# Designing a minibinder for a Myxococcales plasmid stabilization protein

The target is a plasmid stabilization system protein from Myxococcales.

Target sequence: MARGRLIWSTGALADLQEIADYIALDKPDAAGRWAKVLAAMAEQAAELPFAGRRVPEFARDDVREVIKRGYRVVYQVGDERVVIYAVSEGHRRLPVDILDR

Starting binder sequence: MSKYEKIKEPIREIFDDPDISLEIKVPLLIAFAAAVAKRNPEKREEIIEASTELAEGLLELDEGENEEEIKQKIKKLIKIIEEALEELEKKEQ

Folding the sequences together gives this model.
């Protein structure tokens, strides 16, 4: 069962809050598109975990990314769950410690 | 369409969509709730309480047995968020 539950790391939850802080009230036209795009990306990570690309910085088969509409979702594929470790907007680089958050 | 309606409409579309799992809906909603609470101190305590109830409910979710209870907590938090946004709109008038 390669696709169990979808889990968000503490760091990924913080990433969501950061993005929500500057989009939801400061860029209202983007708020709805942002939420829909991220929901679709998370669903793809959970349903088709190995369709994501390997993350260049880590070169591990079990760490994947989905990039869509200027957003990047980084996740790890486990035996019975997928864990989202980072969410970033295209203007941000990935933290070097994303798997440790 | 006011900017607050531009925020509220997409939130309802996503959280009313039955095909999006609770494991996706809840983190997104709590992130929005936190952003709104930061900007509306008068609603902050109410938002935090509703967000905590929702997060605790999801942690207790066991194979869908209390899924309807979680959906009701989502609706409660959305209503509070919408009220908080309306108060922010009034302050900007």

Every structure and outcome here is a computed prediction, and none rests on a binding measurement.

## The first two helices

According to the structural model, the binder substitutions Ala35Asn, Arg39Val and Leu88Met together decrease binding. On the second helix, Asn35 trades a contact with target Ala20 for a hydrogen bond to Asp21, while Val39 gives up arginine's salt bridge to target Asp26 and its contact with Leu25. Met88, on the fourth helix, loses a faint touch on that same leucine. The missing arginine is a plausible cause, though this trial cannot isolate it.

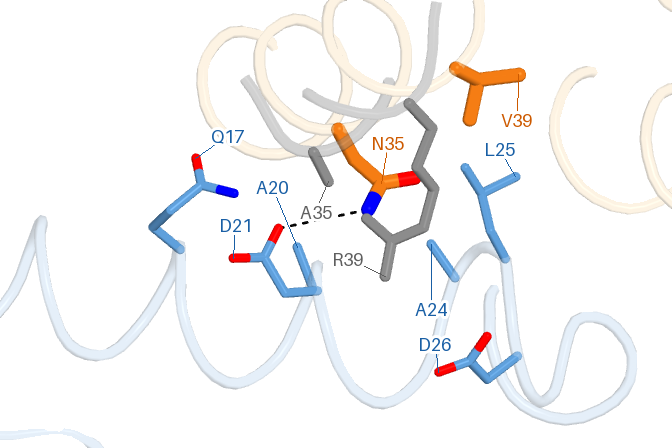
Ala35Asn and Arg39Val near target Ala20, Asp21, Leu25 and Asp26, with old side chains gray, new ones orange and target residues blue. Throughout, dashed lines are the polar contacts of just the one model drawn; the text goes by what most predictions agree on, which may be fewer bonds.

The second trial, Ile7Leu with Asp19Ser, is a predicted improvement on the starting design and becomes the template for further substitutions. On the first helix, Leu7 still meets target Pro28 but shifts from Leu25 to Ala24. Loop residue 19 only grazes target Glu43, before and after. A better-fitting hydrophobic shape or the removal of an acid near another acid could each contribute.

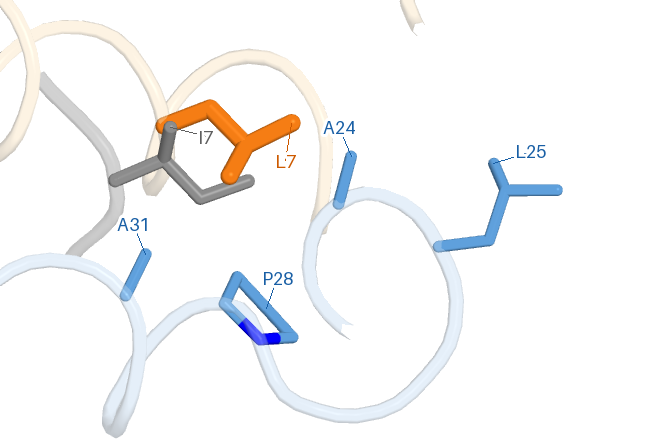
Ile7Leu beside target Ala24, Leu25 and Pro28.

The variant with Lys3Glu, Lys6Glu and Glu23Ser is predicted to underperform the template. Lys3 rests against target Leu25 and Pro28, whereas Glu3 merely brushes Asp26 and Pro28. Glu6 stays on Pro28, and Ser23 keeps the backbone hydrogen bond to target Trp8. Placing acids near the target's Asp26 and Asp29 may be what costs binding.

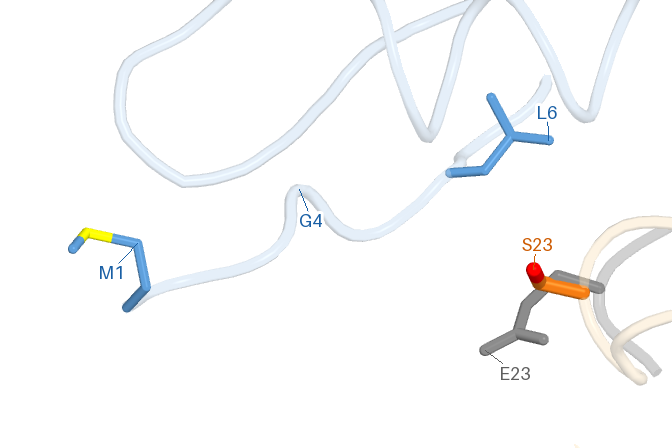
Glu23Ser with target Met1, Gly4 and Leu6.

Ile14Met and Lys38Leu together render the binder less potent in the prediction. Met14 leans on target Ala35 just as isoleucine does. Leu38, however, cannot make lysine's salt bridge to target Asp21 and only skims Gln17. That lost charge pair is the likelier culprit, and new polar contacts from binder Ser21 and Glu23 to target Arg3 apparently do not compensate.

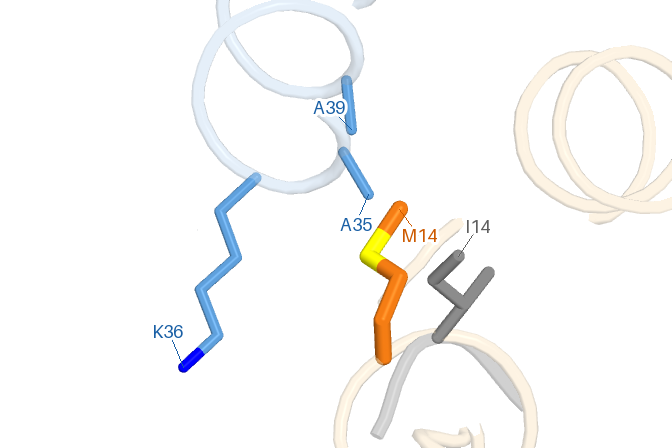
Ile14Met beside target Ala35, Lys36 and Ala39.

## The target's strand and helical face

Under Asp62Gln, the interface is expected to become neither stronger nor weaker, so the template stays. Asp62, on the binder's third helix, has no lasting contact with the target. Glutamine lies against Arg5 on a target strand and makes a backbone hydrogen bond with it. A new contact need not bring a net gain.

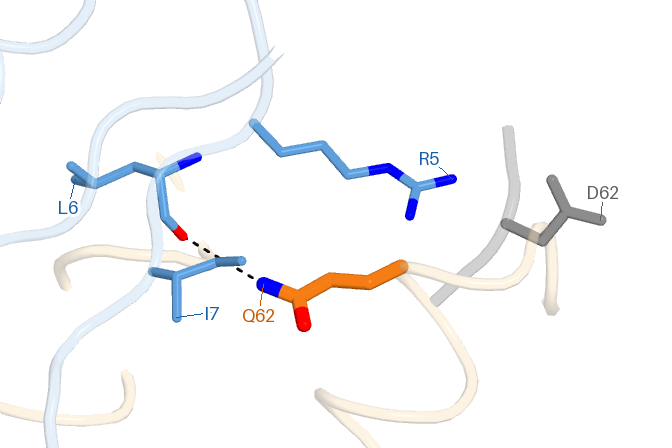
Asp62Gln near target Arg5, Leu6 and Ile7, with the old binder overlaid on the new pose.

Carrying Glu13Asp, the binder shows improved predicted binding and becomes the new template. The first-helix side chain shortens but keeps its negative charge, a reasonable match for nearby target Lys36. Yet both acids make only glancing contact with that lysine here, and binder Leu28 loses touch with target Leu38. The contacts do not explain the gain.

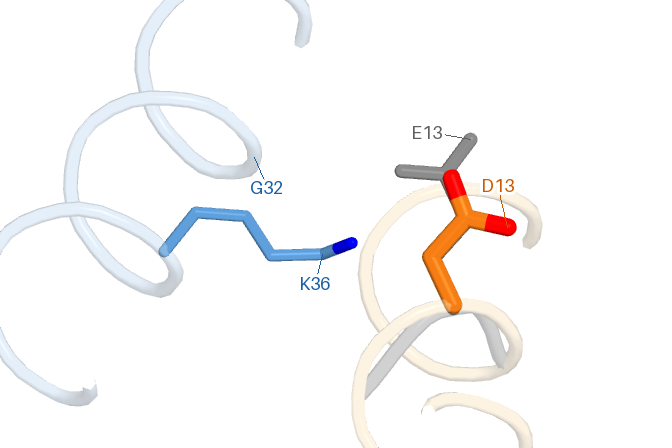
Glu13Asp near target Gly32 and Lys36.

In the model, Lys6Arg leaves binding about the same and is not kept. Arginine preserves the contact with target Pro28 and adds a salt bridge to Asp29. Lysine makes that bridge in the starting design, so the two bases may simply be interchangeable here.

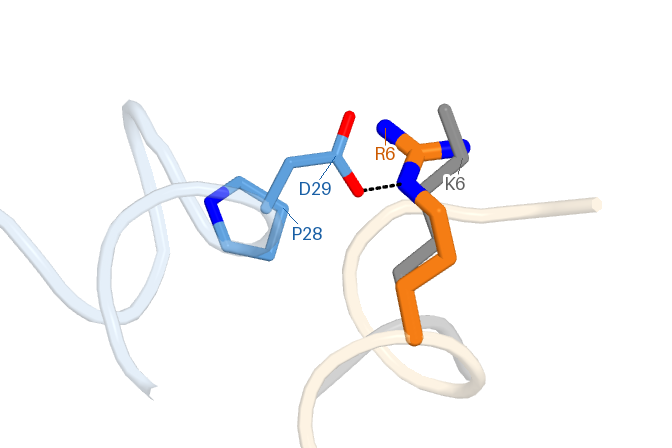
Lys6Arg beside target Pro28 and Asp29.

Next is Ile20Tyr, a large predicted regression from the template. Both side chains meet target Ala39 from the loop between the binder's first two helices. With tyrosine, though, binder Pro27 loses target Leu13 and binder Phe32 loses target Ala31, while the first helix picks up contacts with target Asp26 and Lys36. This suggests that the bulky, rigid ring shifts how the binder sits.

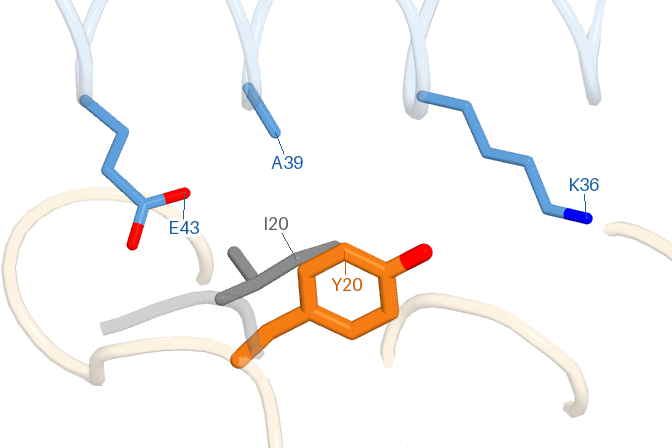
Ile20Tyr among target Lys36, Ala39 and Glu43.

The variant combining Tyr4Phe, Ala34Gln and Asp62Gln is expected to bind less well than the template. Tyr4 lies against target Leu25, but phenylalanine, lacking only the hydroxyl, makes no steady contact. Gln34 retains alanine's contact with target Gln17, and Gln62 engages target Arg5 and the backbone of Leu6. Since Asp62Gln alone was neutral, suspicion falls on the other two, particularly the loss of tyrosine.

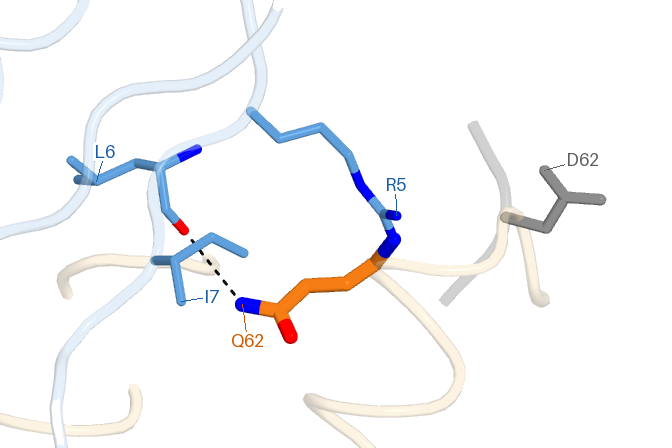
Asp62Gln with target Arg5, Leu6 and Ile7, the old binder superimposed on the new pose.

Pro10Gly renders the binder neither more nor less potent in the model, and the template stands. Proline sits against target Gly32, which glycine hardly reaches, while binder Lys6 gains a contact with target Asp29. The proline ring appears dispensable.

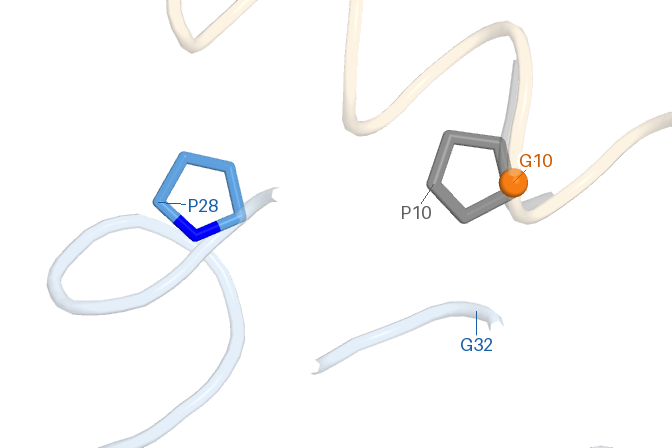
Pro10Gly opposite target Pro28 and Gly32.

Under Pro10Val, Ile20Met and Asp62Gln together, the interface is predicted to strengthen, and all three enter the template. Val10 covers target Gly32, Met20 meets target Ala39, and Gln62 again engages target Arg5. Elsewhere, binder Leu28 regains target Leu38 and binder Ala35 settles against target Ala20. Valine can supply a backbone hydrogen bond that proline cannot, and flexible methionine may fit where tyrosine did not, but no one substitution can claim the gain.

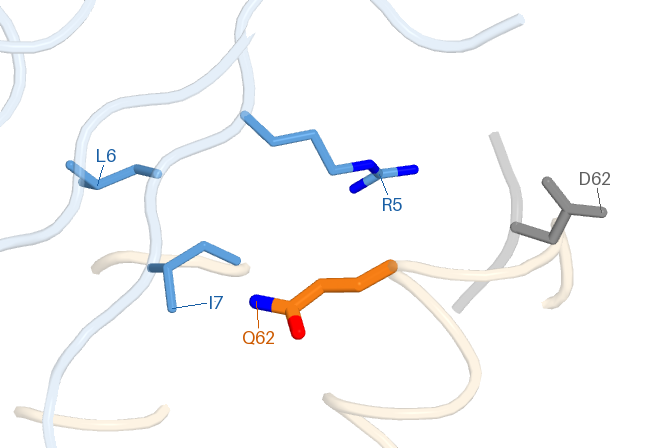
Asp62Gln beside target Arg5, Leu6 and Ile7, with the earlier binder laid over the new pose.

## Along the binder's second helix

Carrying Ile24Val, the binder is essentially unchanged in predicted binding, and isoleucine stays. The smaller valine holds target Ala39 and Glu43 but lets go of Leu6 and Ala42. Binder Ser21 now hydrogen-bonds to target Glu43 and binder Met20 reaches target Lys36, which may offset the thinner packing.

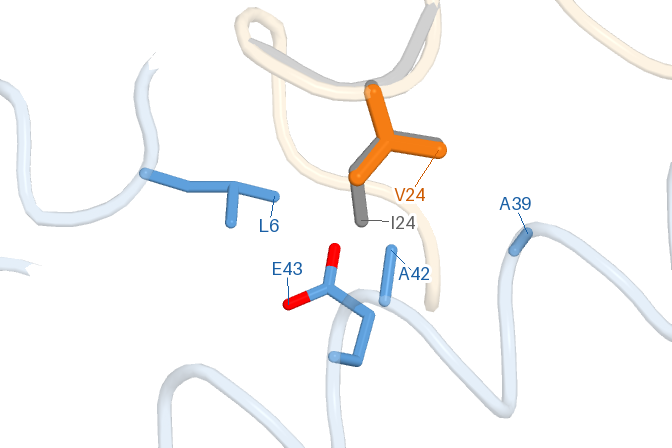
Ile24Val among target Leu6, Ala39, Ala42 and Glu43.

The structural model finds binding unaffected by Ala34Gln alone, which is not adopted. Alanine sits against target Gln17, whereas the longer glutamine only brushes Gln17 and Asp21. Binder Arg39 loses a hydrogen bond to the backbone of target Asp21, while binder Ser21 and Glu23 pick up target Arg3. This neutral result points further toward Tyr4Phe as the earlier liability.

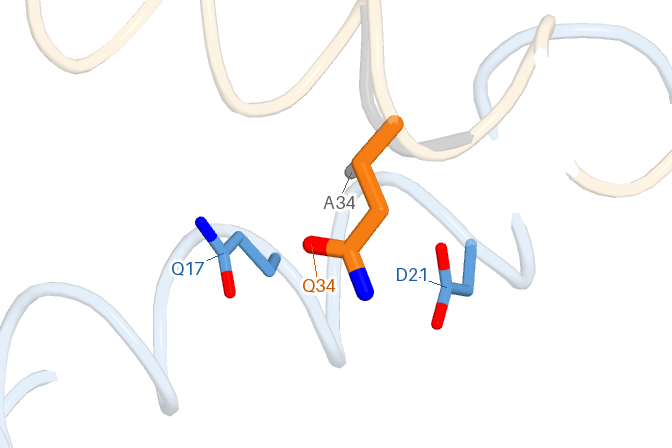
Ala34Gln near target Gln17 and Asp21.

Ala34Gln paired with Gly57Ala yields no predicted change from the template. Gln34 rests on target Gln17, as alanine does. Alanine generally suits a helix better than glycine, but position 57, on the third helix, makes no steady target contact either way. Neither substitution is kept.

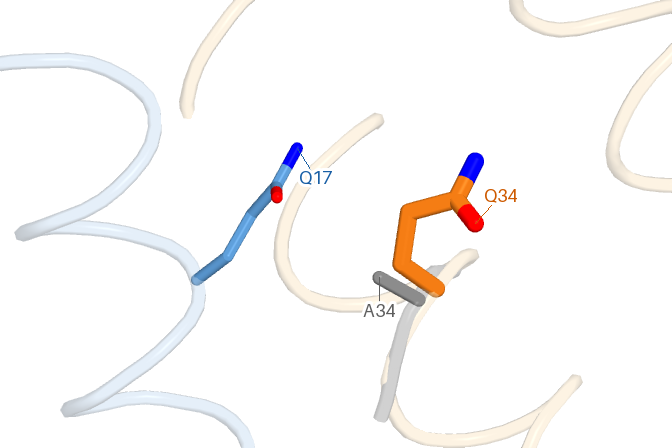
Ala34Gln, from the pairing with Gly57Ala, beside target Gln17.

The variant with Ala34Gln and Glu92Ala parallels the template in computed binding and is also set aside. Gln34 just grazes target Gln17, and position 92, near the binder's C-terminus, stays clear of the target. Binder Arg39 exchanges its hydrogen bond to the backbone of target Asp21 for a salt bridge to Asp26, suggesting it can serve either partner.

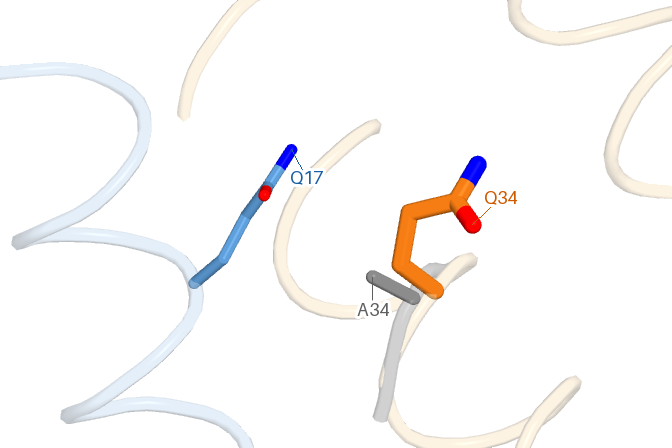
Ala34Gln, from the pairing with Glu92Ala, next to target Gln17.

Val10Ala, Pro27Val and Lys38Tyr together make the binder less potent in the prediction. Ala10 only skims target Ala31 and Gly32. Val27 keeps proline's contacts with target Trp8 and Leu13 and adds Leu16, but binder Glu23 loses its backbone hydrogen bond to Trp8. Tyr38 forfeits the salt bridge to target Asp21. Both trials that remove Lys38 fare worse, which hints that its charge matters, though neither tests it alone.

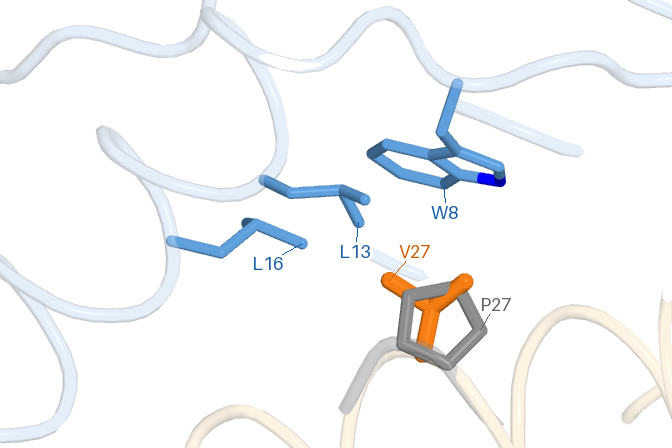
Pro27Val against target Trp8, Leu13 and Leu16.

Under Ala34Gln with Ile78Val, the modelled interface becomes neither stronger nor weaker, and the template is retained. Gln34 again lies against target Gln17, while position 78, on the fourth helix, has no lasting target contact with either side chain. Small gains at binder Lys3 and Lys6 accompany the loss of binder Ala35's contact with target Ala20.

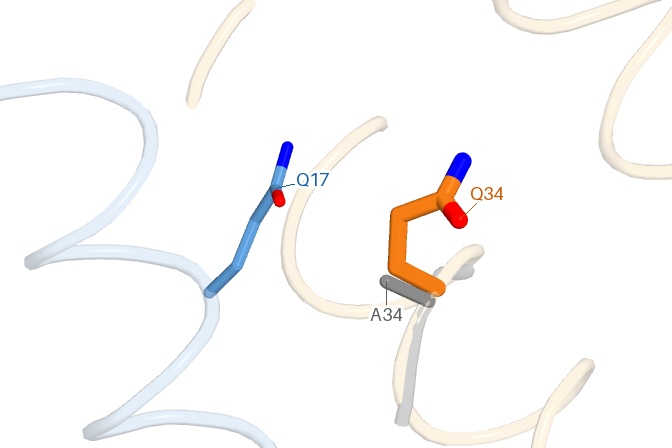
Ala34Gln, from the pairing with Ile78Val, alongside target Gln17.

## What the target wants

The best design carries Ile7Leu, Pro10Val, Glu13Asp, Asp19Ser, Ile20Met and Asp62Gln. It is predicted to bind far better than the starting design, with a confidently modelled interface.

Final binder sequence: MSKYEKLKEVIRDIFDDPSMSLEIKVPLLIAFAAAVAKRNPEKREEIIEASTELAEGLLELQEGENEEEIKQKIKKLIKIIEEALEELEKKEQ

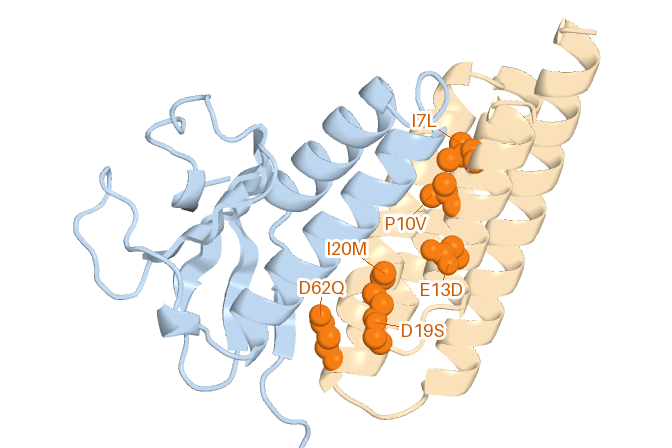
The final complex, with the target pale blue, the binder pale orange and side chains that differ from the start as orange spheres.

The predictions favor a hydrophobic center supplied by the binder's second helix. Ile24 covers target Leu6, Ala39 and Ala42, Pro27 meets target Trp8 and Leu13, and Leu28 and Phe32 gather around target Trp34. Small alanines at binder positions 31 and 35 fit against target Leu16 and Ala20. From the first helix, Tyr4, Leu7, Val10 and Ile14 extend the packing across target Leu25, Ala24, Gly32 and Ala35.

Around that center, the predictions favor complementary charge: binder Lys38 and Arg39 at target Asp21, lysine or arginine at position 6 facing target Asp29, and binder Asp13, which pairs with target Lys36 in the final model. Position 20 suits a nonaromatic hydrophobic residue such as isoleucine or methionine. Position 24 tolerates valine and position 34 glutamine, while Gln62 adds contact with target Arg5 without a predicted gain of its own.

The clearest thing to avoid is tyrosine at position 20. With less certainty, because these substitutions came in groups, the predictions also argue against acids at positions 3 and 6, uncharged replacements for Lys38 or Arg39, and removing the hydroxyl of Tyr4.